# Side-chain replacements in a nanobody against a bacterial cytoplasmic protein

Target, a bacterial cytoplasmic protein: MNVGVARVSLRLPENMSLKGKRQVLKSITGRVRSRFDVAVAEVDDNDAWQLATIGVCTISNDKRHSNQVLSRVIDFIVNGHFDAEILDYNIEIIDV

Starting nanobody, numbered sequentially along the chain: EVQLVESGGGLVQAGGSLRLSCVASGITLSNSLNAWYRQPPGNERDWVATILRDLTMYADSVKGRFTVSRDNAKNTLYLQMNSLEPEDTATYYCWDSSADIWGQGTLVTVSS

Predicted starting complex, target first:
């Protein structure tokens, strides 16, 4: 059994408020949650209006499947026409 | 028809280098996340490297030795493998996340 964990760092270049940041992240996480069988949340509680980190995780018996699912989520976030630019991401598959 | 075709595999001695290619037809690689996976004999298919736009990621076991790249003009994904070890012996597959398709694989054998 494995836990797949992805961390996606985003820049929100057009955002001018903490409220606007929350709305963009709610849009991203809501659409990820509706399309993929994953848990997703903002995971870095910083006050920067133009920076955000999203955490995504899944549980599976198949490490390849976990990596593919997380990769598709990252692709969706980057190419899904959100007001966000990707800065970095990381995927880790953890045996449990 | 949408297709990924890997090539460049072969037999190499430990410490050697190989460059794998994955040519895409029917899709444009630059629009999606592309990855290399490998399946060692008798084992499951494991992730190796990923490229999305300018961002690359590597499995810890290959970091510093392997480099993933893409030539958008040739619609081709590459994996440069340096300092090869016997544990790198596997069939290597490329994957496109957007179309969710695999190539047929290319065999890499690293002898001691």
């Amino acid at each position: 059994m494995n836990v797949g964990v992805a961390r996606v760092s985003l820049r929100l270049p057009e955002n001018m408020s903490l409220k606007g940041k929350r709305q963009v992240l709610k849009s991203i996480t809501g659409r990820v949650r509706s399309r993929f069988d994953v848990a997703v949340a903002e995971v870095d509680d910083n006050d920067a209006w133009q920076l955000a980190t999203i955490g995504v995780c899944t549980i599976s018996n198949d490490k390849r499947h976990s990596n593919q699912v997380l990769s598709r989520v990252i692709d969706f976030i980057v190419n899904g026409h959100f007001d966000a630019e990707i800065l970095d991401y990381n995927i880790e598959i953890i045996d449990v | 028809e949408v297709q990924l075709v890997e090539s460049g595999g072969g037999l190499v001695q430990a410490g050697g280098s190989l460059r794998l290619s994955c040519v895409a037809s029917g899709i444009t690689l630059s629009n999606s996340l592309n990855a290399w996976y490998r399946q060692p004999p008798g084992n499951e298919r494991d992730w190796v490297a990923t490229i999305l736009r300018d961002l690359t990621m590597y499995a810890d076991s290959v970091k510093g030795r392997f480099t993933v790249s893409r030539d958008n003009a040739k619609n081709t994904l590459y994996l440069q493998m340096n300092s090869l070890e016997p544990e790198d012996t596997a069939t290597y597959y490329c994957w496109d996340s957007s179309a969710d398709i695999w190539g047929q694989g290319t065999l890499v054998t690293v002898s001691s």

All structures and binding effects described here were inferred by computation, not observed in experiments.

## 1. L33F

Introduced into the starting design, which served as the first template (the best design so far), L33F produced a large loss in predicted binding. The binder's Leu33, in CDR1, had rested against the target's helical residues Ser71 and Asp75. The phenylalanine variant could not be placed reliably on the target, so its contacts offered no explanation.

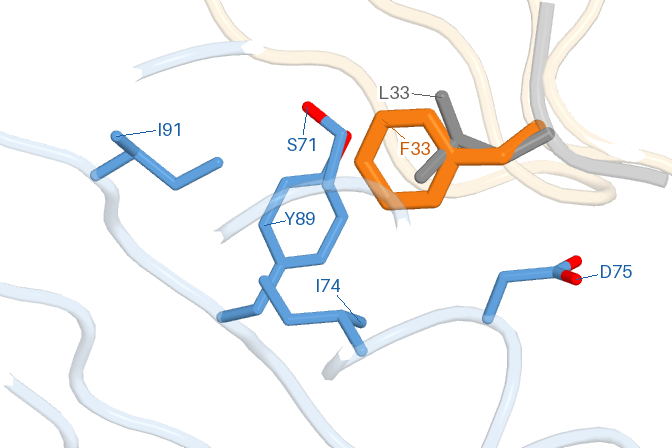
L33F near target Ser71, Ile74, Asp75, Tyr89 and Ile91, with the old side chain gray, the new one orange and target residues blue. Only one of the repeated predictions is pictured each time, with dashes for its possible hydrogen bonds; a bond that most other predictions lack is treated as absent in the text.

## 2. L52K

The L52K change badly hurt predicted binding. Leu52, in the binder's CDR2, had lain against target Val78, and with lysine no dependable binding mode emerged. A charged side chain was probably a poor partner for that nonpolar spot.

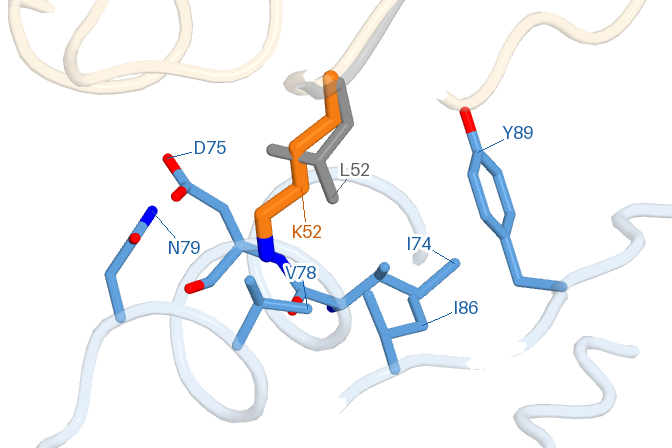
L52K laid onto the template's pose, near target Ile74, Val78, Ile86 and Tyr89.

## 3. L33P

In silico, the L33P variant's affinity declined steeply relative to the template, and its position on the target was uncertain. Proline lacks leucine's reach toward target Ser71 and Asp75 and also constrains the backbone, either of which could have unsettled CDR1.

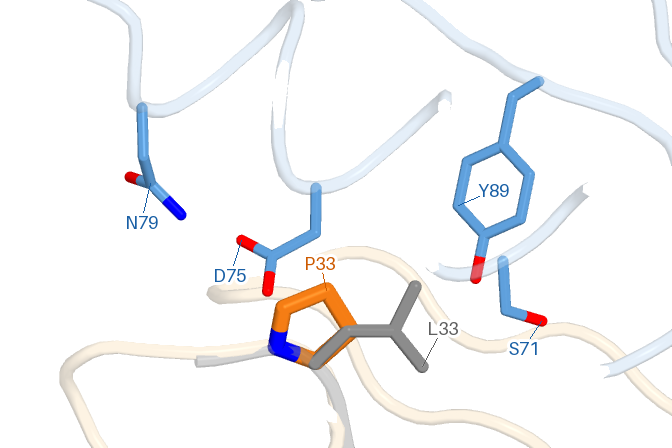
L33P laid onto the template's pose, near target Ser71, Asp75, Asn79 and Tyr89.

## 4. L33W

L33W appeared highly detrimental to predicted binding. No convincing complex was obtained. Tryptophan's double ring may have been too bulky for the space leucine had occupied against the target helix.

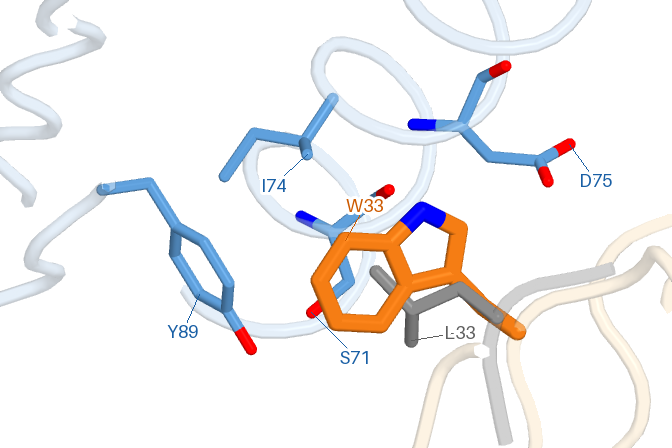
L33W beside target Ser71, Ile74, Asp75 and Tyr89.

## 5. S97N

Introduced into the template, S97N produced a large loss in computed binding. The binder's Ser97, in CDR3, had made a hydrogen bond to target Asp75 and a backbone hydrogen bond with Arg72. Asparagine can form such bonds too, but the variant had no reliable pose, perhaps because the larger side chain did not fit so near the helix.

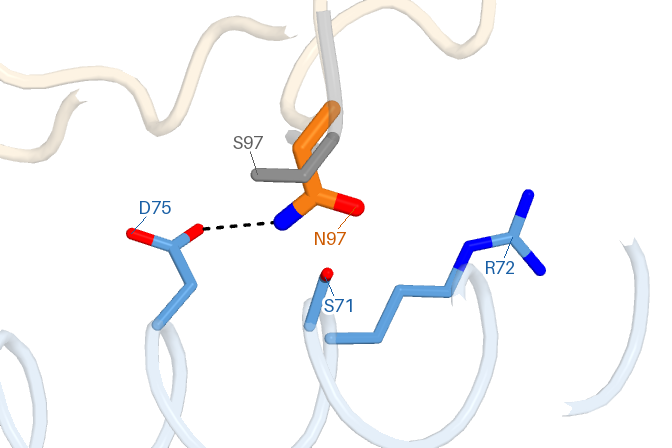
S97N beside target Ser71, Arg72 and Asp75.

## 6. D100E

The D100E change was neutral for predicted binding. Asp100, in the binder's CDR3, had only grazed target Gln68 and Arg72, whereas the longer glutamate lay against Arg72 and formed a salt bridge with it. Exposed ion pairs often gain little over contact with water, which may explain the result. The template was kept.

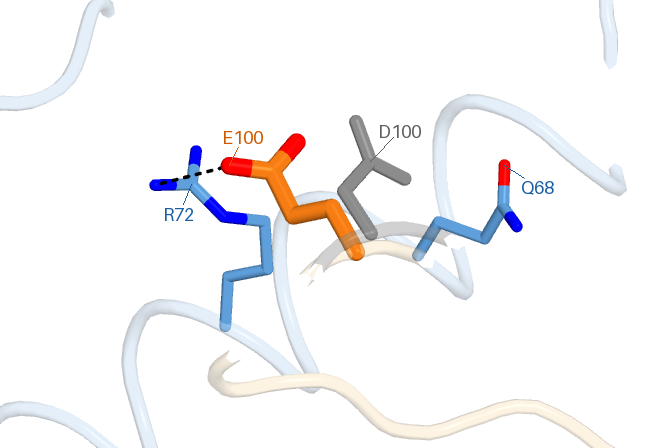
D100E beside target Gln68 and Arg72.

## 7. L33F and M57Q

In silico, the affinity of the variant combining L33F and M57Q fell far below the template's. Met57, in the binder's CDR2, had packed against Tyr89 and Asn90 on a target strand. As with L33F alone, no trustworthy pose was found, so glutamine did not rescue the phenylalanine in this template.

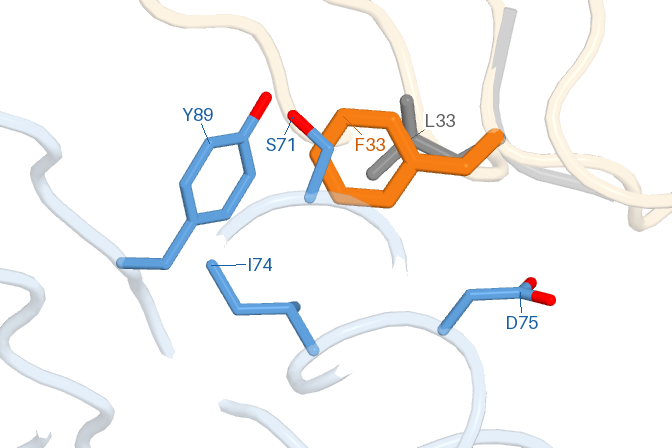
The L33F replacement of this pair, beside target Ser71, Ile74, Asp75 and Tyr89.

## 8. L33V and D100L

Together, L33V and D100L appeared very damaging to predicted binding. Valine shortened the side chain facing target Ser71 and Asp75, while leucine removed a negative charge near target Arg72. The binding mode was unresolved, and the loss could not be assigned to either replacement.

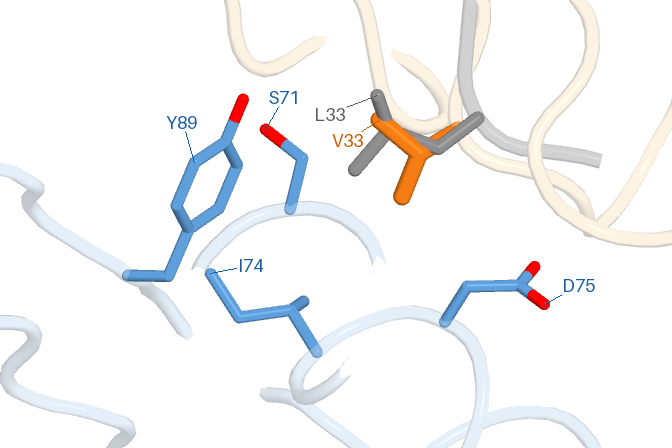
The L33V replacement, beside target Ser71, Ile74, Asp75 and Tyr89.

## 9. S97A

Introduced into the template, S97A produced a large gain in predicted binding. Alanine gave up serine's hydrogen bond to target Asp75, kept the backbone bond with Arg72, and packed against both residues. Elsewhere, binder Leu33 gained contact with target Ile74 and a backbone hydrogen bond with Asp75, and binder Leu55 reached target Asp88.

Taken with the asparagine result, this suggested that a small nonpolar side chain let the binder settle more snugly against the helix. The variant became the template.

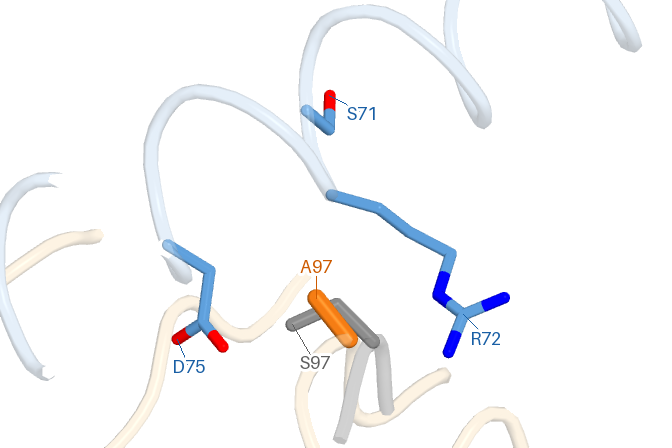
S97A beside target Ser71, Arg72 and Asp75.

## 10. S98R

The S98R change hurt predicted binding. In the binder's CDR3, Ser98 had been hydrogen-bonded to target Asp75. Arginine formed a salt bridge there, and also touched and hydrogen-bonded to target Asn79. However, neighboring Ala97 lost its packing on Asp75, so the new polar contacts may have come at the expense of a close fit.

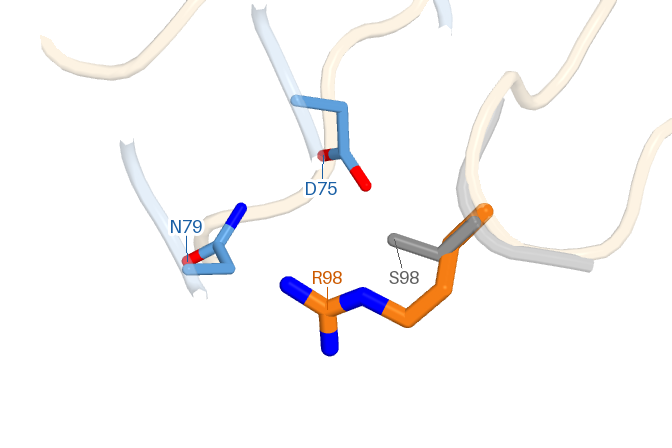
S98R beside target Asp75 and Asn79.

## 11. L33F and M57Q

In silico, L33F with M57Q improved affinity over the Ala97 template. Phe33 kept leucine's contacts with target Ser71, Ile74 and Asp75 and also reached Tyr89, spanning helix and strand. Gln57 kept methionine's packing on target Tyr89, Asn90 and Ile91, and its amide added a hydrogen bond to the Ile91 backbone. Binder Thr50 gained packing and hydrogen bonds with Tyr89, although binder Tyr37 lost its bond to target Asn67.

The same pair had fared very poorly with Ser97, so its benefit depended on S97A. The two replacements could not be credited separately, and both entered the template.

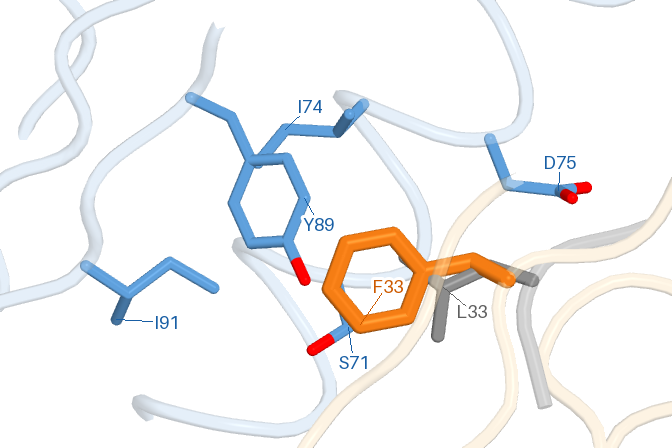
The L33F replacement, beside target Ser71, Ile74, Asp75, Tyr89 and Ile91.

## 12. L55I and T56N

The CDR2 pair L55I and T56N appeared strongly detrimental to computed binding. Leu55 had lain along the target strand from Ile86 to Tyr89, but isoleucine, which branches nearer the backbone, lost Leu87 and Asp88. Binder position 56 only brushed Tyr89 with either side chain.

Binder Gln57 gained a bond to the Tyr89 backbone but lost Asn90, and Thr50 lost its packing and backbone bond with Tyr89. The contacts pointed toward L55I, although it was not tested alone.

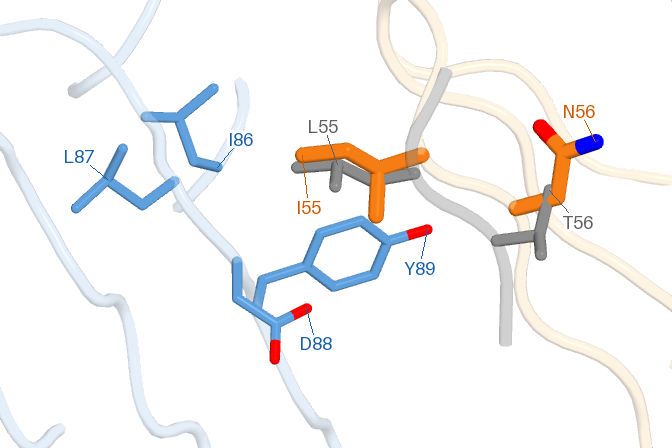
L55I and T56N beside target Ile86, Leu87, Asp88 and Tyr89.

## 13. F33Y and D100N

Introduced together, F33Y and D100N produced a large loss in predicted binding. Tyr33 kept the ring's contacts and added a hydrogen bond to target Ser71. Uncharged Asn100 still touched target Arg72 but lost the salt bridge that Asp100 made in this template. Binder Thr50 lost its hydrogen bonds with target Tyr89, and Leu55 lost contact with target Leu87. Either replacement could have been responsible.

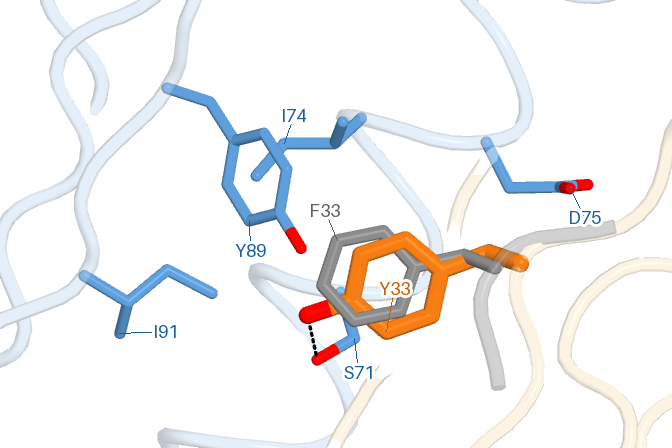
The F33Y replacement, beside target Ser71, Ile74, Asp75, Tyr89 and Ile91.

## 14. F33Y

On its own, the F33Y change also severely hurt predicted binding, so D100N was not needed to explain the previous loss. The hydroxyl again bonded to target Ser71. Binder Gln57 bonded to the target backbone at Tyr89 instead of Ile91 and lost contact with Asn90, while Thr50 lost its backbone bond with Tyr89. Accommodating the extra hydroxyl seemed to disturb CDR2's fit along the strand.

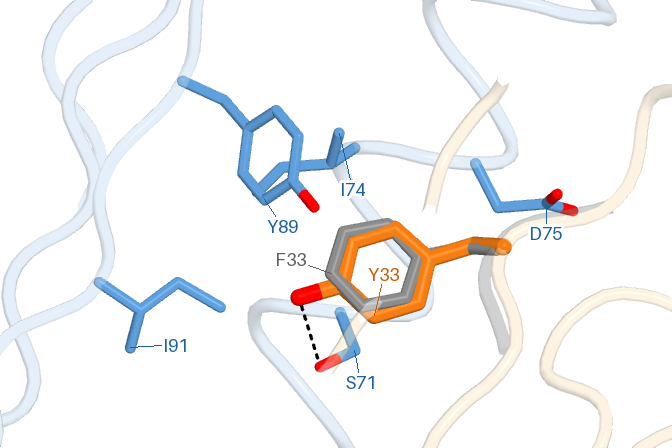
F33Y beside target Ser71, Ile74, Asp75, Tyr89 and Ile91.

## 15. N31L and Q57Y

In silico, affinity dropped sharply with N31L and Q57Y. Position 31, in the binder's CDR1, kept its backbone hydrogen bond with target Asn79. Tyr57 hydrogen-bonded to target Asp88 and the Tyr89 backbone but gave up glutamine's contacts with Asn90 and Ile91. Binder Thr50 and Leu55 also lost backbone bonds with Tyr89. The bulky ring was the likelier cause, though the pairing left this unproven.

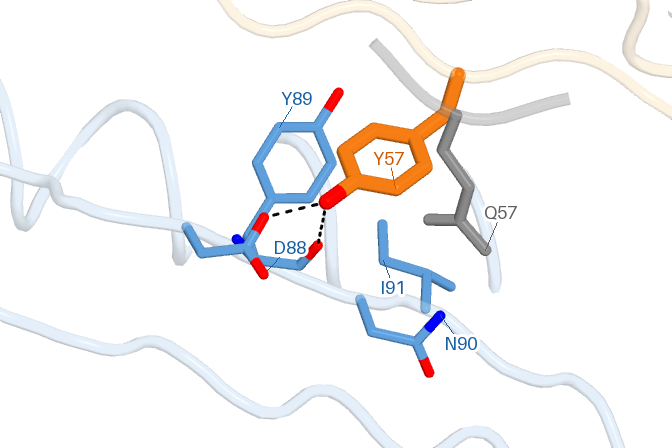
The Q57Y replacement, beside target Asp88, Tyr89, Asn90 and Ile91.

## 16. L52Y and D100E

L52Y combined with D100E appeared highly unfavorable for predicted binding, and no credible pose remained. In the template, binder Leu52 had packed against target Val78 and Tyr89, and Asp100 had paired with target Arg72. Since D100E preserved the charge and had been neutral in the starting design, crowding by Tyr52 was the more plausible explanation.

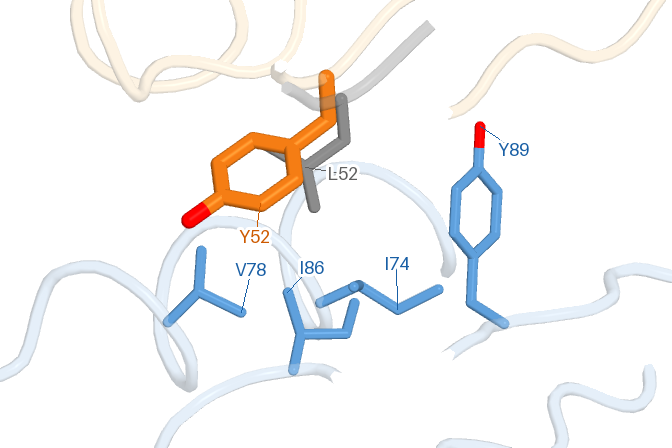
The L52Y replacement, beside target Ile74, Val78, Ile86 and Tyr89.

## 17. L55F

Introduced into the template, L55F produced a large loss in modelled binding. Phenylalanine still covered target Ile86 through Tyr89, but this position's backbone hydrogen bond with Tyr89 disappeared. Binder Thr50 lost its packing and backbone bond with Tyr89, and Gln57 lost its packing on target Ile91. As the isoleucine variant had hinted, leucine's shape seemed to matter beyond its hydrophobicity.

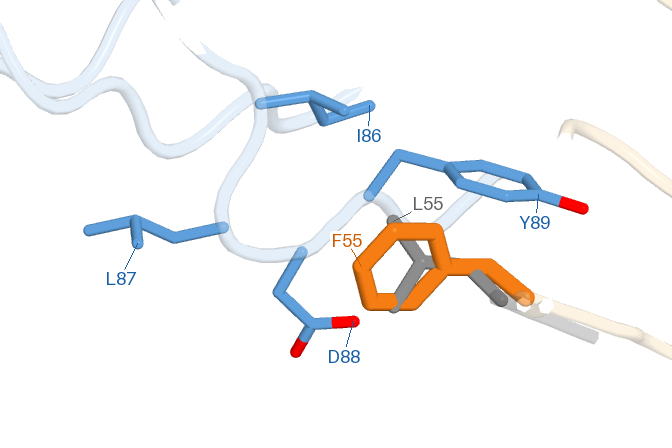
L55F beside target Ile86, Leu87, Asp88 and Tyr89.

## 18. S30A and L52I

The combined S30A and L52I change helped predicted binding. Binder position 30, in CDR1, made no lasting target contact before or after, and Ile52 touched target Val78 and Tyr89 just as leucine had. A backbone hydrogen bond with Tyr89 passed from binder Leu55 to Gln57. These small differences did not clearly explain the gain or show which replacement caused it. Both were carried into the template.

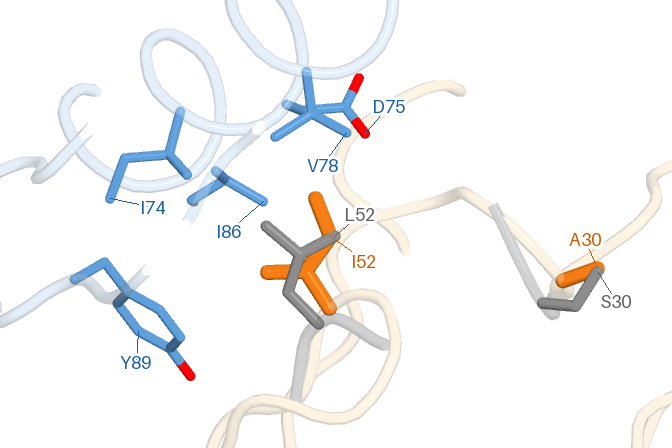
L52I and S30A, with target Ile74, Asp75, Val78, Ile86 and Tyr89.

## 19. S98R

In silico, the S98R variant's affinity was on par with the updated template. Arginine again exchanged serine's hydrogen bond to target Asp75 for a salt bridge and bonded to Asn79. Binder Ala97 again lost its packing on Asp75, but this time gained target Ser71, which may have offset the cost. Ser98 was retained.

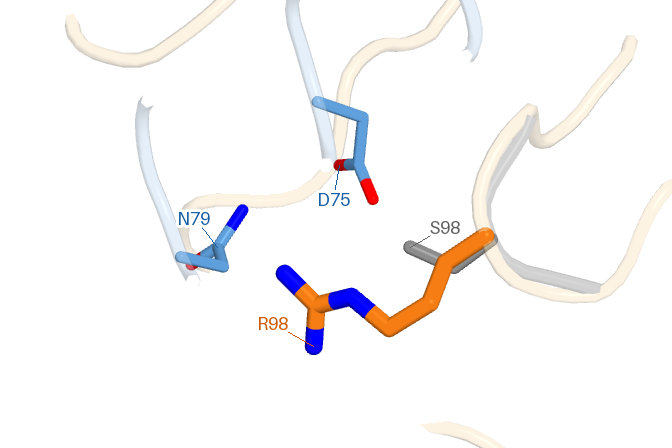
S98R beside target Asp75 and Asn79.

## The best design

The best design was variant 18, carrying S30A, L33F, L52I, M57Q and S97A. Its interface was modelled with confidence, and it was predicted to bind far better than the starting nanobody.

Final sequence: EVQLVESGGGLVQAGGSLRLSCVASGITLANSFNAWYRQPPGNERDWVATIIRDLTQYADSVKGRFTVSRDNAKNTLYLQMNSLEPEDTATYYCWDASADIWGQGTLVTVSS

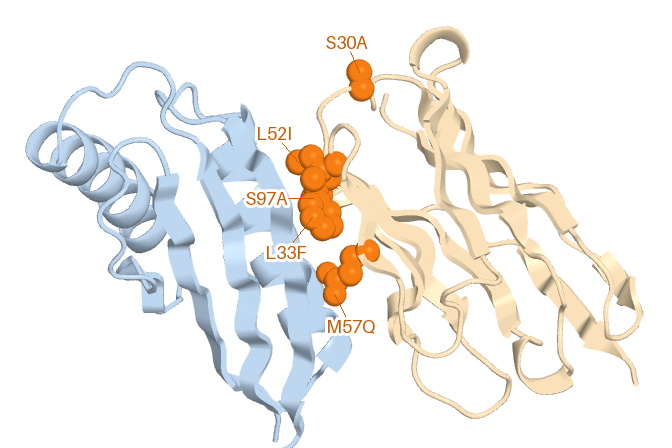
The final complex, with the target pale blue, the binder pale orange and the side chains that differ from the start as orange spheres.

## What this target wants from a binder

The predictions favored a binder that fitted closely against both the target's helix and its neighboring strand. On the helix, binder position 97 was best served by a small nonpolar alanine against Arg72 and Asp75, with Ser98 bonding to Asp75. With that alanine present, and alongside Gln57, Phe33 linked the helix to target Tyr89. Binder Tyr37, Arg45, Trp47, Trp95 and Trp102 covered the helix from Arg64 to Arg72, but were never varied.

Toward the strand, the predictions favored a branched aliphatic residue at binder position 52 against target Val78 and Tyr89, leucine at 55 along Ile86 to Tyr89, and glutamine at 57 bonding to the Ile91 backbone. Binder Thr50 completed the contacts around Tyr89, and its backbone bond there was missing from several of the poorest variants.

The predictions disfavored tyrosine, tryptophan or proline at binder position 33, lysine at 52, phenylalanine at 55 and asparagine at 97. Tyrosine at 52 or 57, isoleucine at 55 and valine at 33 were also suspect, though tested only in pairs. New salt bridges from positions 98 and 100 brought no predicted gain, so the results favored preserving close packing and backbone hydrogen bonds over adding charge pairs.